# Side-chain recognition between a minibinder and a response regulator receiver

The target was a response regulator receiver from Marinilabiliaceae.

Target sequence: MQNSSGYILVVDDSQTNNVLLEAVLSEGGYATQIAMSASEAWAMIYKDRPALILLDLLMPKISGFQLLERMKAKEAYAGIPVIIVSALSDPETARVLKDMGADDFYSKPLDIPGLLNRISQLYKAPV

Starting binder sequence: SRREGMRRIEYVFEFFRDAYRESKRRIREAGGEEAERTRRRLERNMEEVTSTLRQLLERIEGPALTLEFNFGEEDVTMRVVPRPQ

Predicted complex (target, then binder):
């Protein structure tokens, strides 16, 4: 049964990946919302702050940098945990995003128990 | 619940199956760089989907069962099978 407070925002421009991650998160008991782009994600964050964000690097890197930068620039959103999930093993991009405030990075194919455990450590339900 | 979890696996598979069919159509109809980009994207999706669905099944039903995928020229099928010894 899902916690009645909060949701995880999945940001990925691939609908298949979004449906897959939604299934993983639902199995872990988390409510999920999906954004197909960085701009859609920003609009959703502004409207209803998520408890945690999963951000896919397969989106253009500049869009991911811009989203994370914008979030961390605003006190209201800087504390939202961000986990990067990517099929790409690009350690330079992962390092830059982590330096910008991403809380963790997971490569695909996902280790589901590891991901869900990390989410449980970071999850911050809004008040 | 096991029933709810199995419905999720089936839903994801049907979504993936539709994407697989569309990708195969695009590869057949397109040439050059578009076909190659579509092929690479499809191959990544195949690996991620099969790995993740197998892990979900194991969480729901335990280690005795797994998923067998048959990737055909125009379609893909999935079935639950006993895990090999």
């Amino acid at each position: 049964m899902q916690n009645s407070s909060g949701y995880i925002l999945v940001v990925d421009d691939s609908q298949t990946n979004n449906v897959l991650l939604e299934a993983v998160l639902s199995e872990g008991g988390y409510a999920t919302q999906i954004a197909m782009s960085a701009s859609e994600a920003w609009a959703m964050i502004y409207k209803d702050r998520p408890a945690l964000i999963l951000l896919d690097l397969l989106m253009p890197k500049i869009s991911g940098f811009q989203l994370l930068e914008r979030m961390k620039a605003k006190e209201a959103y800087a504390g939202i945990p961000v986990i990067i999930v990517s099929a790409l093993s690009d350690p330079e991009t992962a390092r830059v995003l982590k330096d910008m405030g991403a809380d963790d990075f997971y490569s695909k194919p996902l280790d589901i128990p590891g991901l869900l455990n990390r989410i449980s450590q970071l999850y911050k339900a809004p008040v | 619940s096991r029933r709810e979890g199995m419905r999720r696996i089936e839903y994801v598979f049907e979504f993936f199956r539709d994407a697989y069919r569309e990708s195969k159509r695009r590869i057949r109809e397109a040439g050059g760089e578009e076909a190659e980009r579509t092929r690479r994207r499809l191959e990544r999706n195949m690996e991620e989907v099969t790995s993740t669905l197998r892990q979900l099944l194991e969480r729901i039903e335990g280690p005795a069962l797994t998923l067998e995928f048959n990737f055909g020229e125009e379609d893909v099928t999935m079935r639950v099978v006993p895990r090999p010894q």

All structures and changes in binding described here were computed, not measured.

## 1. Phe15 to His and Gln55 to Arg

In the starting binder, Phe15 on the first helix lay against the target's Gln15 and Val19. Gln55, on the second helix, touched the target's Ile112 and hydrogen-bonded to the backbone of Leu110 and Ile112. Changing them to His and Arg, respectively, seemed to hurt predicted binding badly.

The variant could not be placed on the target with confidence. Loss of a nonpolar ring or of the amide's hydrogen bonds may have been responsible, but the two effects could not be separated. The starting design was retained.

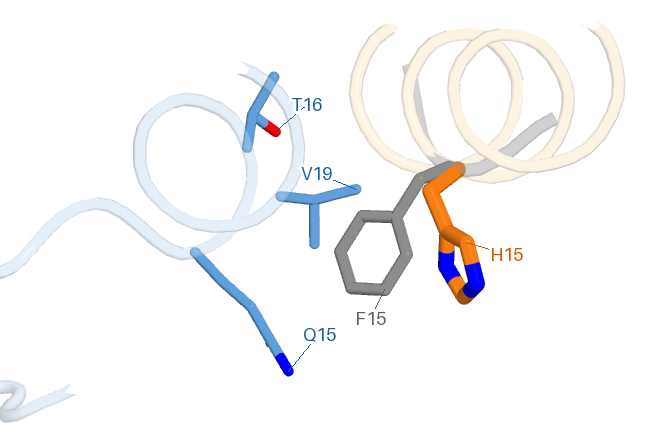
Phe15 to His near target Gln15, Thr16 and Val19, overlaid on the earlier pose, with the old side chain gray, the new one orange and target residues blue. Each close-up shows one of several predicted models, with close polar atoms joined by dashes; the discussion ignores those that don't recur across predictions.

## 2. Tyr11 to Arg

Tyr11, on the binder's first helix, rested on the target's Val19. In simulations of the complex, the Arg11 variant was predicted to bind more favorably than the starting design.

Arginine kept the Val19 contact and added a salt bridge to the target's Glu22, while binder Phe16 came to rest on target Thr16. Arginine's long stem and charged tip suit a nonpolar residue beside an acidic one, which may have contributed to the gain. This became the best design so far.

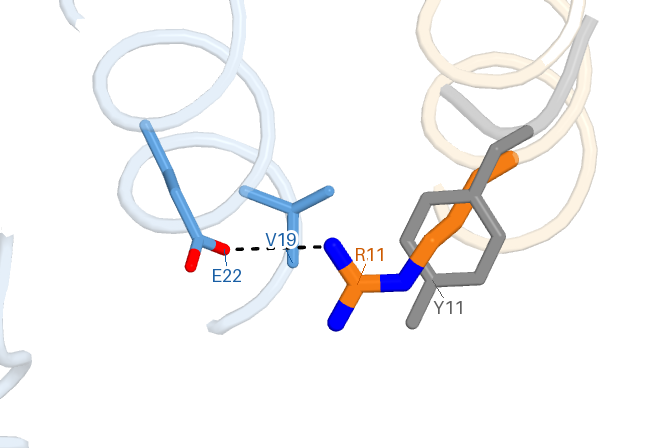
Tyr11 to Arg, with target Val19 and Glu22.

## 3. Leu53 to Lys

Leu53, on the binder's second helix, met the target's Leu20. With lysine in its place, the binder was predicted to bind far less strongly than the best design so far.

No reliable arrangement of the complex emerged. The mutation probably forced a charge into a nonpolar contact, where it would have had to shed water without finding a partner. Leu53 was kept.

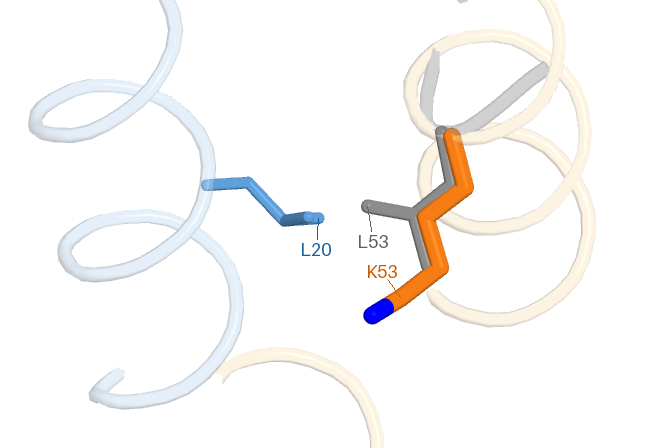
Leu53 to Lys, with target Leu20.

## 4. Arg41 to Leu

Arg41, earlier in the same helix, formed a salt bridge with Asp13 in a target loop. For Arg41 to Leu, binding was expected to fall sharply.

The binder adopted a different pose, with Leu41 against the target's Asp111. Leucine cannot pair with a carboxylate, so the shift suggested that the salt bridge had helped to orient this design. The mutation was dropped.

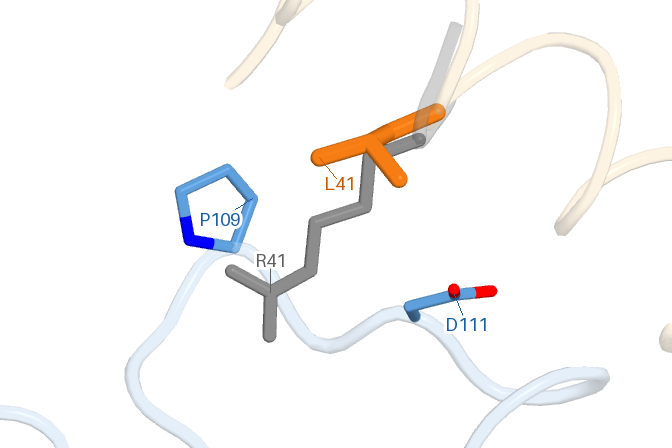
Arg41 to Leu, with the earlier binder overlaid on the variant's pose beside target Pro109 and Asp111.

## 5. Ile60 to Arg

Ile60, on the binder's second helix, leaned on the target's Glu27. Computed binding strength for the Arg60 variant seemed lower than for the best design so far.

Arginine stayed against Glu27 and formed a salt bridge with it. Elsewhere, binder Val49 reached target Leu20, but binder Phe16 and Leu53 lost their contacts with Thr16 and Leu20, respectively. The new ion pair apparently did not repay the disturbed packing, and Ile60 remained.

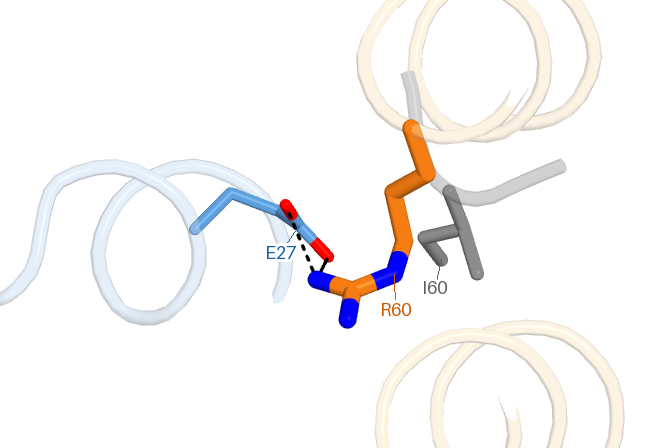
Ile60 to Arg, with target Glu27.

## 6. Arg11 to Pro

The binder's Arg11 touched the target's Val19 and paired with Glu22. With proline there, the modelled grip neither tightened nor loosened appreciably.

Pro11 made no lasting contact, and binder Arg8, Val12 and Phe16 parted from target Ala23, Leu20 and Thr16, respectively. On the second helix, however, Val49 gained target Leu20, and Arg59 gained Glu27 and Leu116. These contacts may have offset the losses, even though proline usually strains a helix. The Glu22 salt bridge thus appeared dispensable, but with no clear gain the Arg11 design was retained.

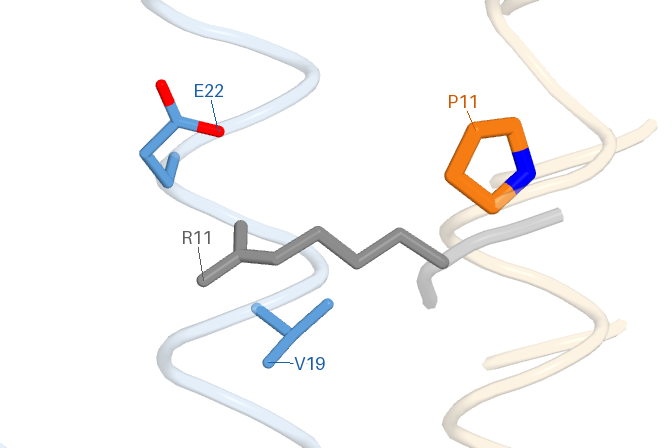
Arg11 to Pro, with target Val19 and Glu22.

## 7. Arg8 to Leu

Arg8, on the binder's first helix, lay across the target's Ala23 and Ser26 and formed a salt bridge with Glu27. The change to leucine seemed to do great harm to predicted binding.

Leu8 kept only Ala23. Along the same helix, Arg11 lost its bridge to target Glu22, Val12 left Leu20 and Phe16 left Thr16, although binder Val49 and Arg59 picked up target Leu20 and Leu116. The shorter, branched, uncharged side chain probably seated the first helix less well. It was not carried forward.

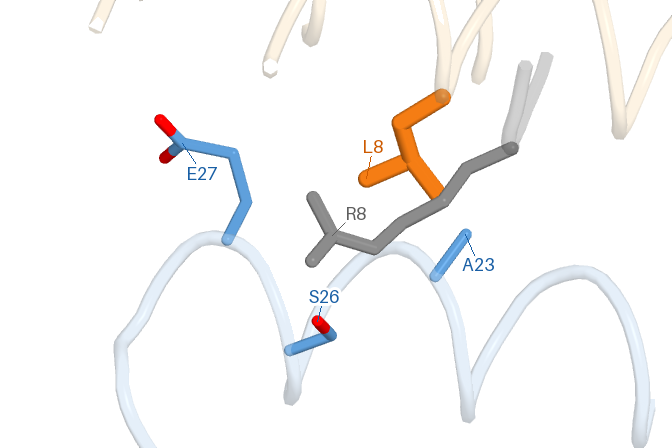
Arg8 to Leu, with target Ala23, Ser26 and Glu27.

## 8. Arg11 to Val and Ile60 to Leu

This design altered binder Arg11, which engaged the target's Val19 and Glu22, and binder Ile60, which touched Glu27. In simulations, the double variant was computed to bind far less favorably than the best design so far.

Its position on the target was uncertain. Valine removed a charge and is poorly suited to helices, while leucine changed the shape presented to Glu27. Either could have mattered, and neither was kept.

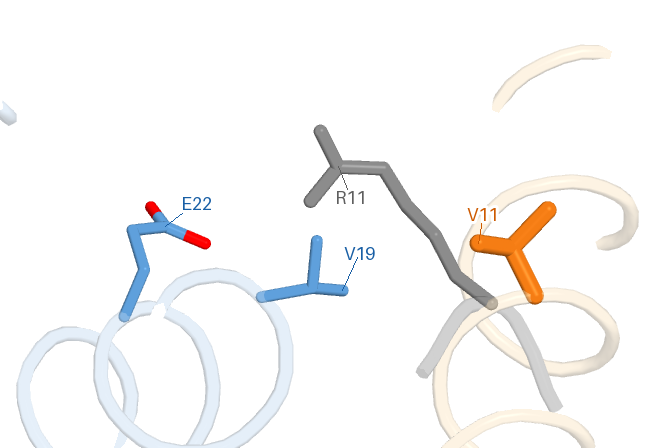
Arg11 to Val, with target Val19 and Glu22.

## 9. Ser51 to Met and Gln55 to Leu

On the binder's second helix, Ser51 sat against the target's Pro109, and Gln55 hydrogen-bonded to the backbone of Leu110 and Ile112. Given both mutations, the binder was predicted to hold the target much less strongly.

There was no dependable model of the complex. Leucine's side chain cannot form hydrogen bonds, and methionine may have crowded Pro109. Both designs lacking Gln55 fared very poorly, though neither isolated its role. Both mutations were discarded.

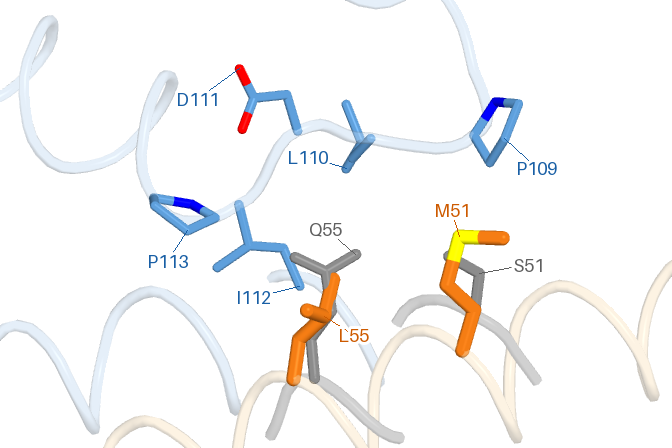
Ser51 to Met and Gln55 to Leu, with the target segment from Pro109 to Pro113.

## 10. Gly5 to Gln and Phe16 to Gln

In the binder's first helix, Gly5 only grazed the target's Glu27, while Phe16 rested on Thr16. With glutamine at both positions, binding was expected to drop steeply.

The prediction settled on no trustworthy pose. Added bulk at position 5 or lost nonpolar surface at position 16 could have disturbed the interface or the binder's own fold. Gly5 and Phe16 stayed.

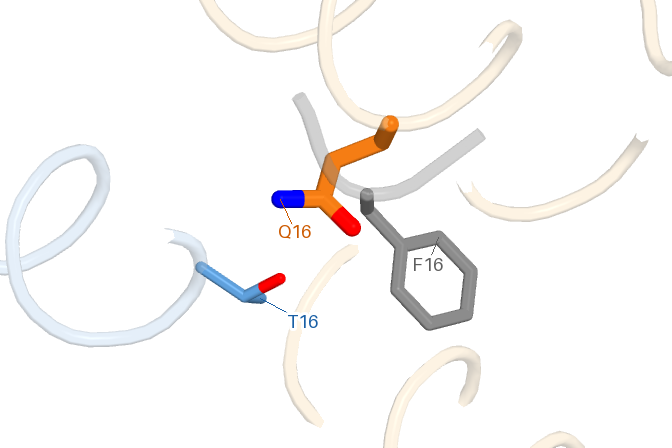
Phe16 to Gln, with target Thr16.

## 11. Phe15 to Asp

The binder's Phe15 covered the target's Gln15 and Val19, and its backbone hydrogen-bonded to Thr16. Predicted affinity for the Asp15 variant seemed lower than for the best design so far.

Aspartate hydrogen-bonded to target Gln15 and still touched Val19, but the bond to Thr16 was gone. Binder Arg11 also lost its bridge to Glu22, and binder Leu53 left Leu20. A small polar group was probably a poor substitute for the broad ring, and Phe15 was retained.

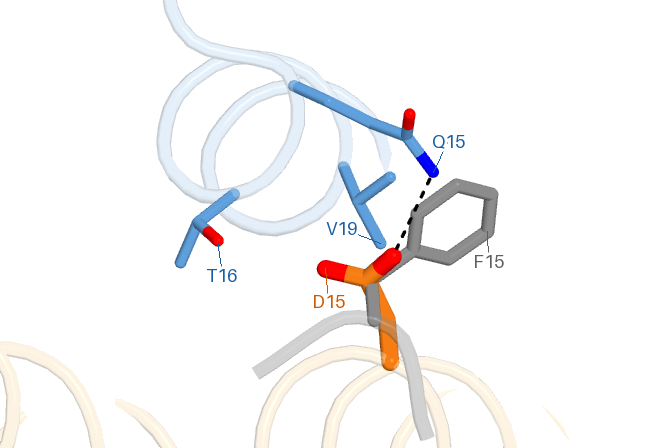
Phe15 to Asp, with target Gln15, Thr16 and Val19.

## 12. Leu53 to Tyr

Here tyrosine replaced binder Leu53 at its contact with the target's Leu20. The variant's computed grip loosened greatly.

No binding mode could be assigned with confidence. Together with the lysine result, this suggested a snug nonpolar site that accepted neither a charge nor a bulky ring with a polar tip. Leu53 again remained.

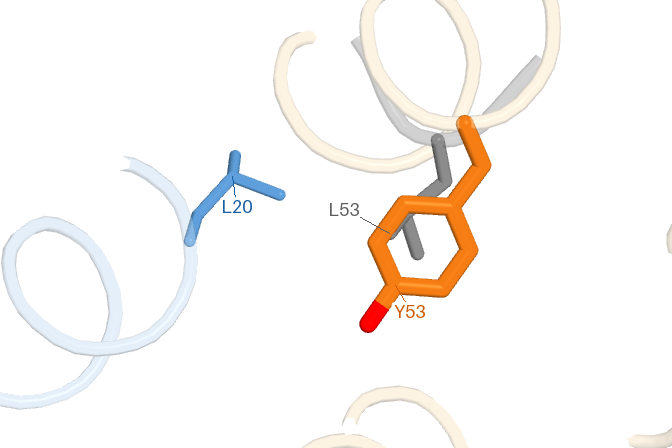
Leu53 to Tyr, with target Leu20.

## 13. Arg11 to Ile

Binder Arg11, the partner of the target's Val19 and Glu22, was next replaced by isoleucine. In the prediction, the change seemed to hurt severely.

The variant found no well-defined place on the target. Loss of the salt bridge was not a sufficient explanation, since proline had been tolerated. Isoleucine, like valine, branches next to the backbone and may have fitted poorly, but the contacts did not settle the matter. Arg11 was kept.

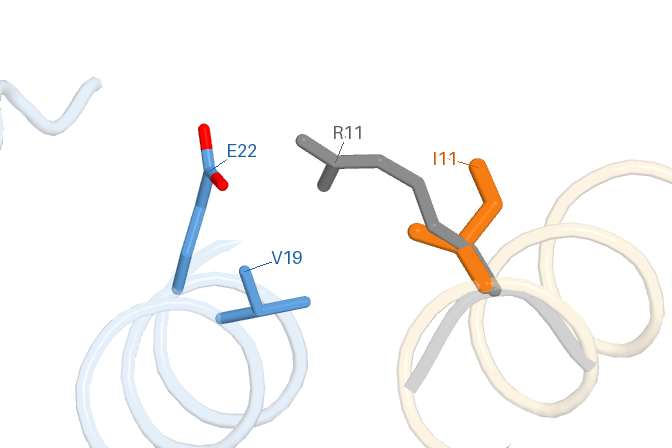
Arg11 to Ile, overlaid on the earlier pose, with target Val19 and Glu22.

## 14. Arg44 to Leu and Asn45 to Leu

Arg44 and Asn45, on the binder's second helix, only brushed the target's Ala87 and Asn17, respectively. In simulations, the variant with two leucines was predicted to bind more favorably than the best design so far.

Leu45 settled against the target's Thr16, while Leu44 made no persistent contact. Nonpolar packing on the threonine and leucine's preference for helices may both have helped, though neither mutation was tested alone. Both were carried forward.

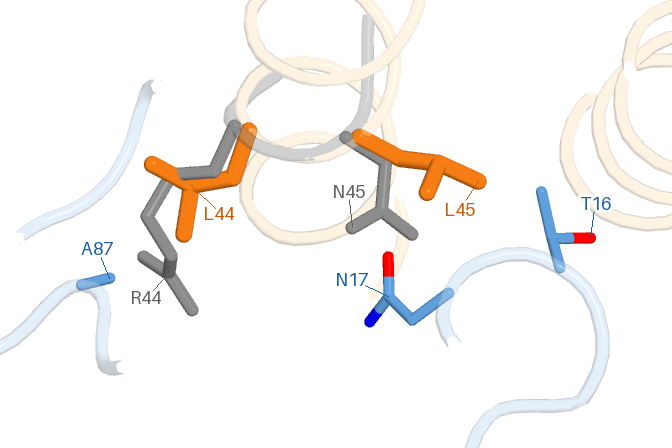
Arg44 to Leu and Asn45 to Leu, with target Thr16, Asn17 and Ala87.

## 15. Glu48 to Asn

One turn further along, binder Glu48 lay against the target's Leu20 and Lys108. With asparagine there, the binder was predicted to bind more strongly than the best design so far.

Asn48 touched the target's Lys108 and Pro109 and hydrogen-bonded to Asn17 and the backbone of Leu110. Glutamate had formed no salt bridge with the nearby lysine, and a shorter amide, able both to donate and to accept hydrogen bonds, probably matched the site better. The mutation was kept.

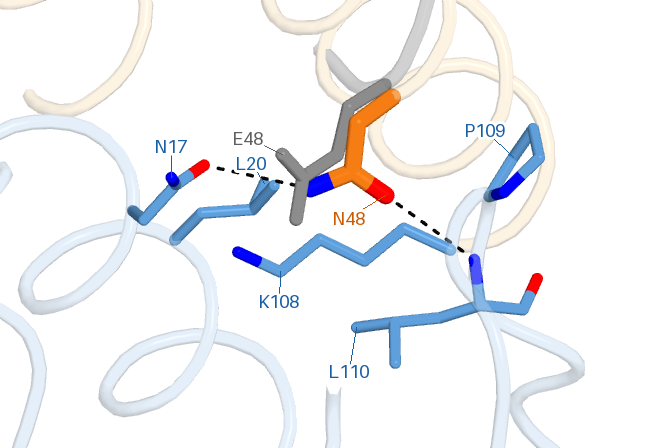
Glu48 to Asn, with target Asn17, Leu20, Lys108, Pro109 and Leu110.

## 16. Arg8 to Met

In the best design so far, binder Arg8 touched the target's Ala23 and Ser26 but no longer paired with Glu27. For Arg8 to Met, binding was expected to hold roughly steady.

Met8 kept only Ala23, as leucine had, but no contacts were lost elsewhere. Its flexible, unbranched chain may have mimicked the stem of arginine. The two mutations were made in different designs, however, and here there was no salt bridge to lose. Arg8 was retained.

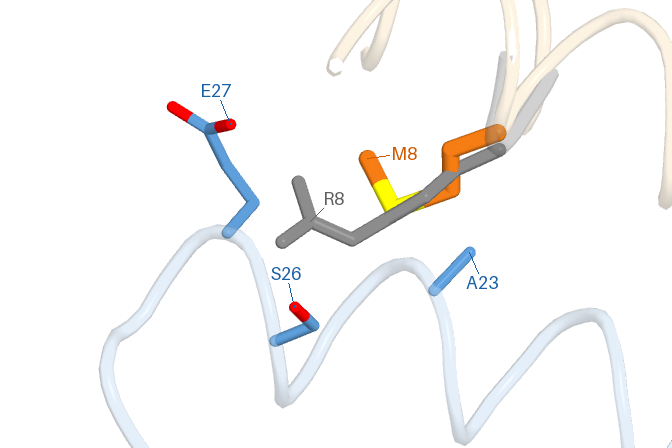
Arg8 to Met, with target Ala23, Ser26 and Glu27.

## The resulting binder and the target's preferences

Design 15 was the best overall, carrying Tyr11 to Arg, Arg44 to Leu, Asn45 to Leu and Glu48 to Asn. Its predicted binding was far better than that of the starting design, and its interface was modelled with confidence.

Final binder sequence: SRREGMRRIERVFEFFRDAYRESKRRIREAGGEEAERTRRRLELLMENVTSTLRQLLERIEGPALTLEFNFGEEDVTMRVVPRPQ

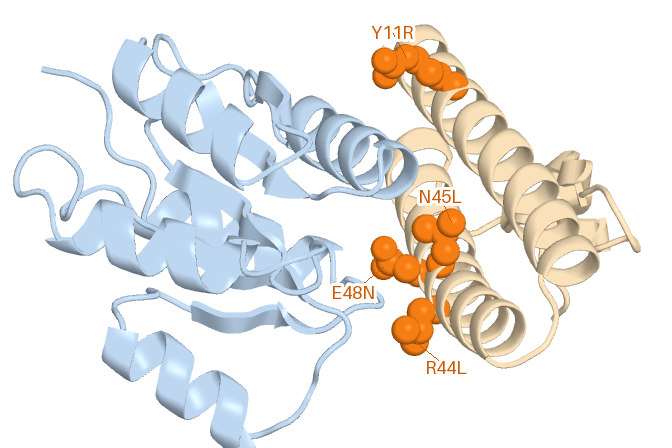
The whole final complex, with the target pale blue, the binder pale orange and side chains that differ from the start as orange spheres.

The predictions favored two binder helices laid over the target's helical surface from Gln15 to Glu27 and its segment from Lys108 to Ile112. Much of the contact was nonpolar. Binder Val12, Phe15, Phe16 and Leu45 covered the patch formed by target Thr16, Val19 and Leu20, while binder Thr52, Leu53 and Leu56 covered Leu20, Val24 and Ile112. In the final complex, binder Leu44 also reached target Ala87. Among the residues compared, phenylalanine was preferred at position 15, leucine at 53, isoleucine at 60 and a pair of leucines at 44 and 45.

Along the target's loop, the predictions favored neutral amides at binder positions 48 and 55, both hydrogen-bonded to the target backbone, with the small Ser51 against target Pro109. On the first helix, a long, flexible arginine or methionine served at position 8. Arginine served at 11 opposite target Glu22, although proline did about as well.

The predictions argued against charge or aromatic bulk at position 53, aspartate at 15, isoleucine at 11, and leucine at 8 or 41 where it displaced a salt-bridging arginine. A new salt bridge or hydrogen bond was not enough in itself, and the designs that gained one while giving up packing elsewhere were predicted to bind less well.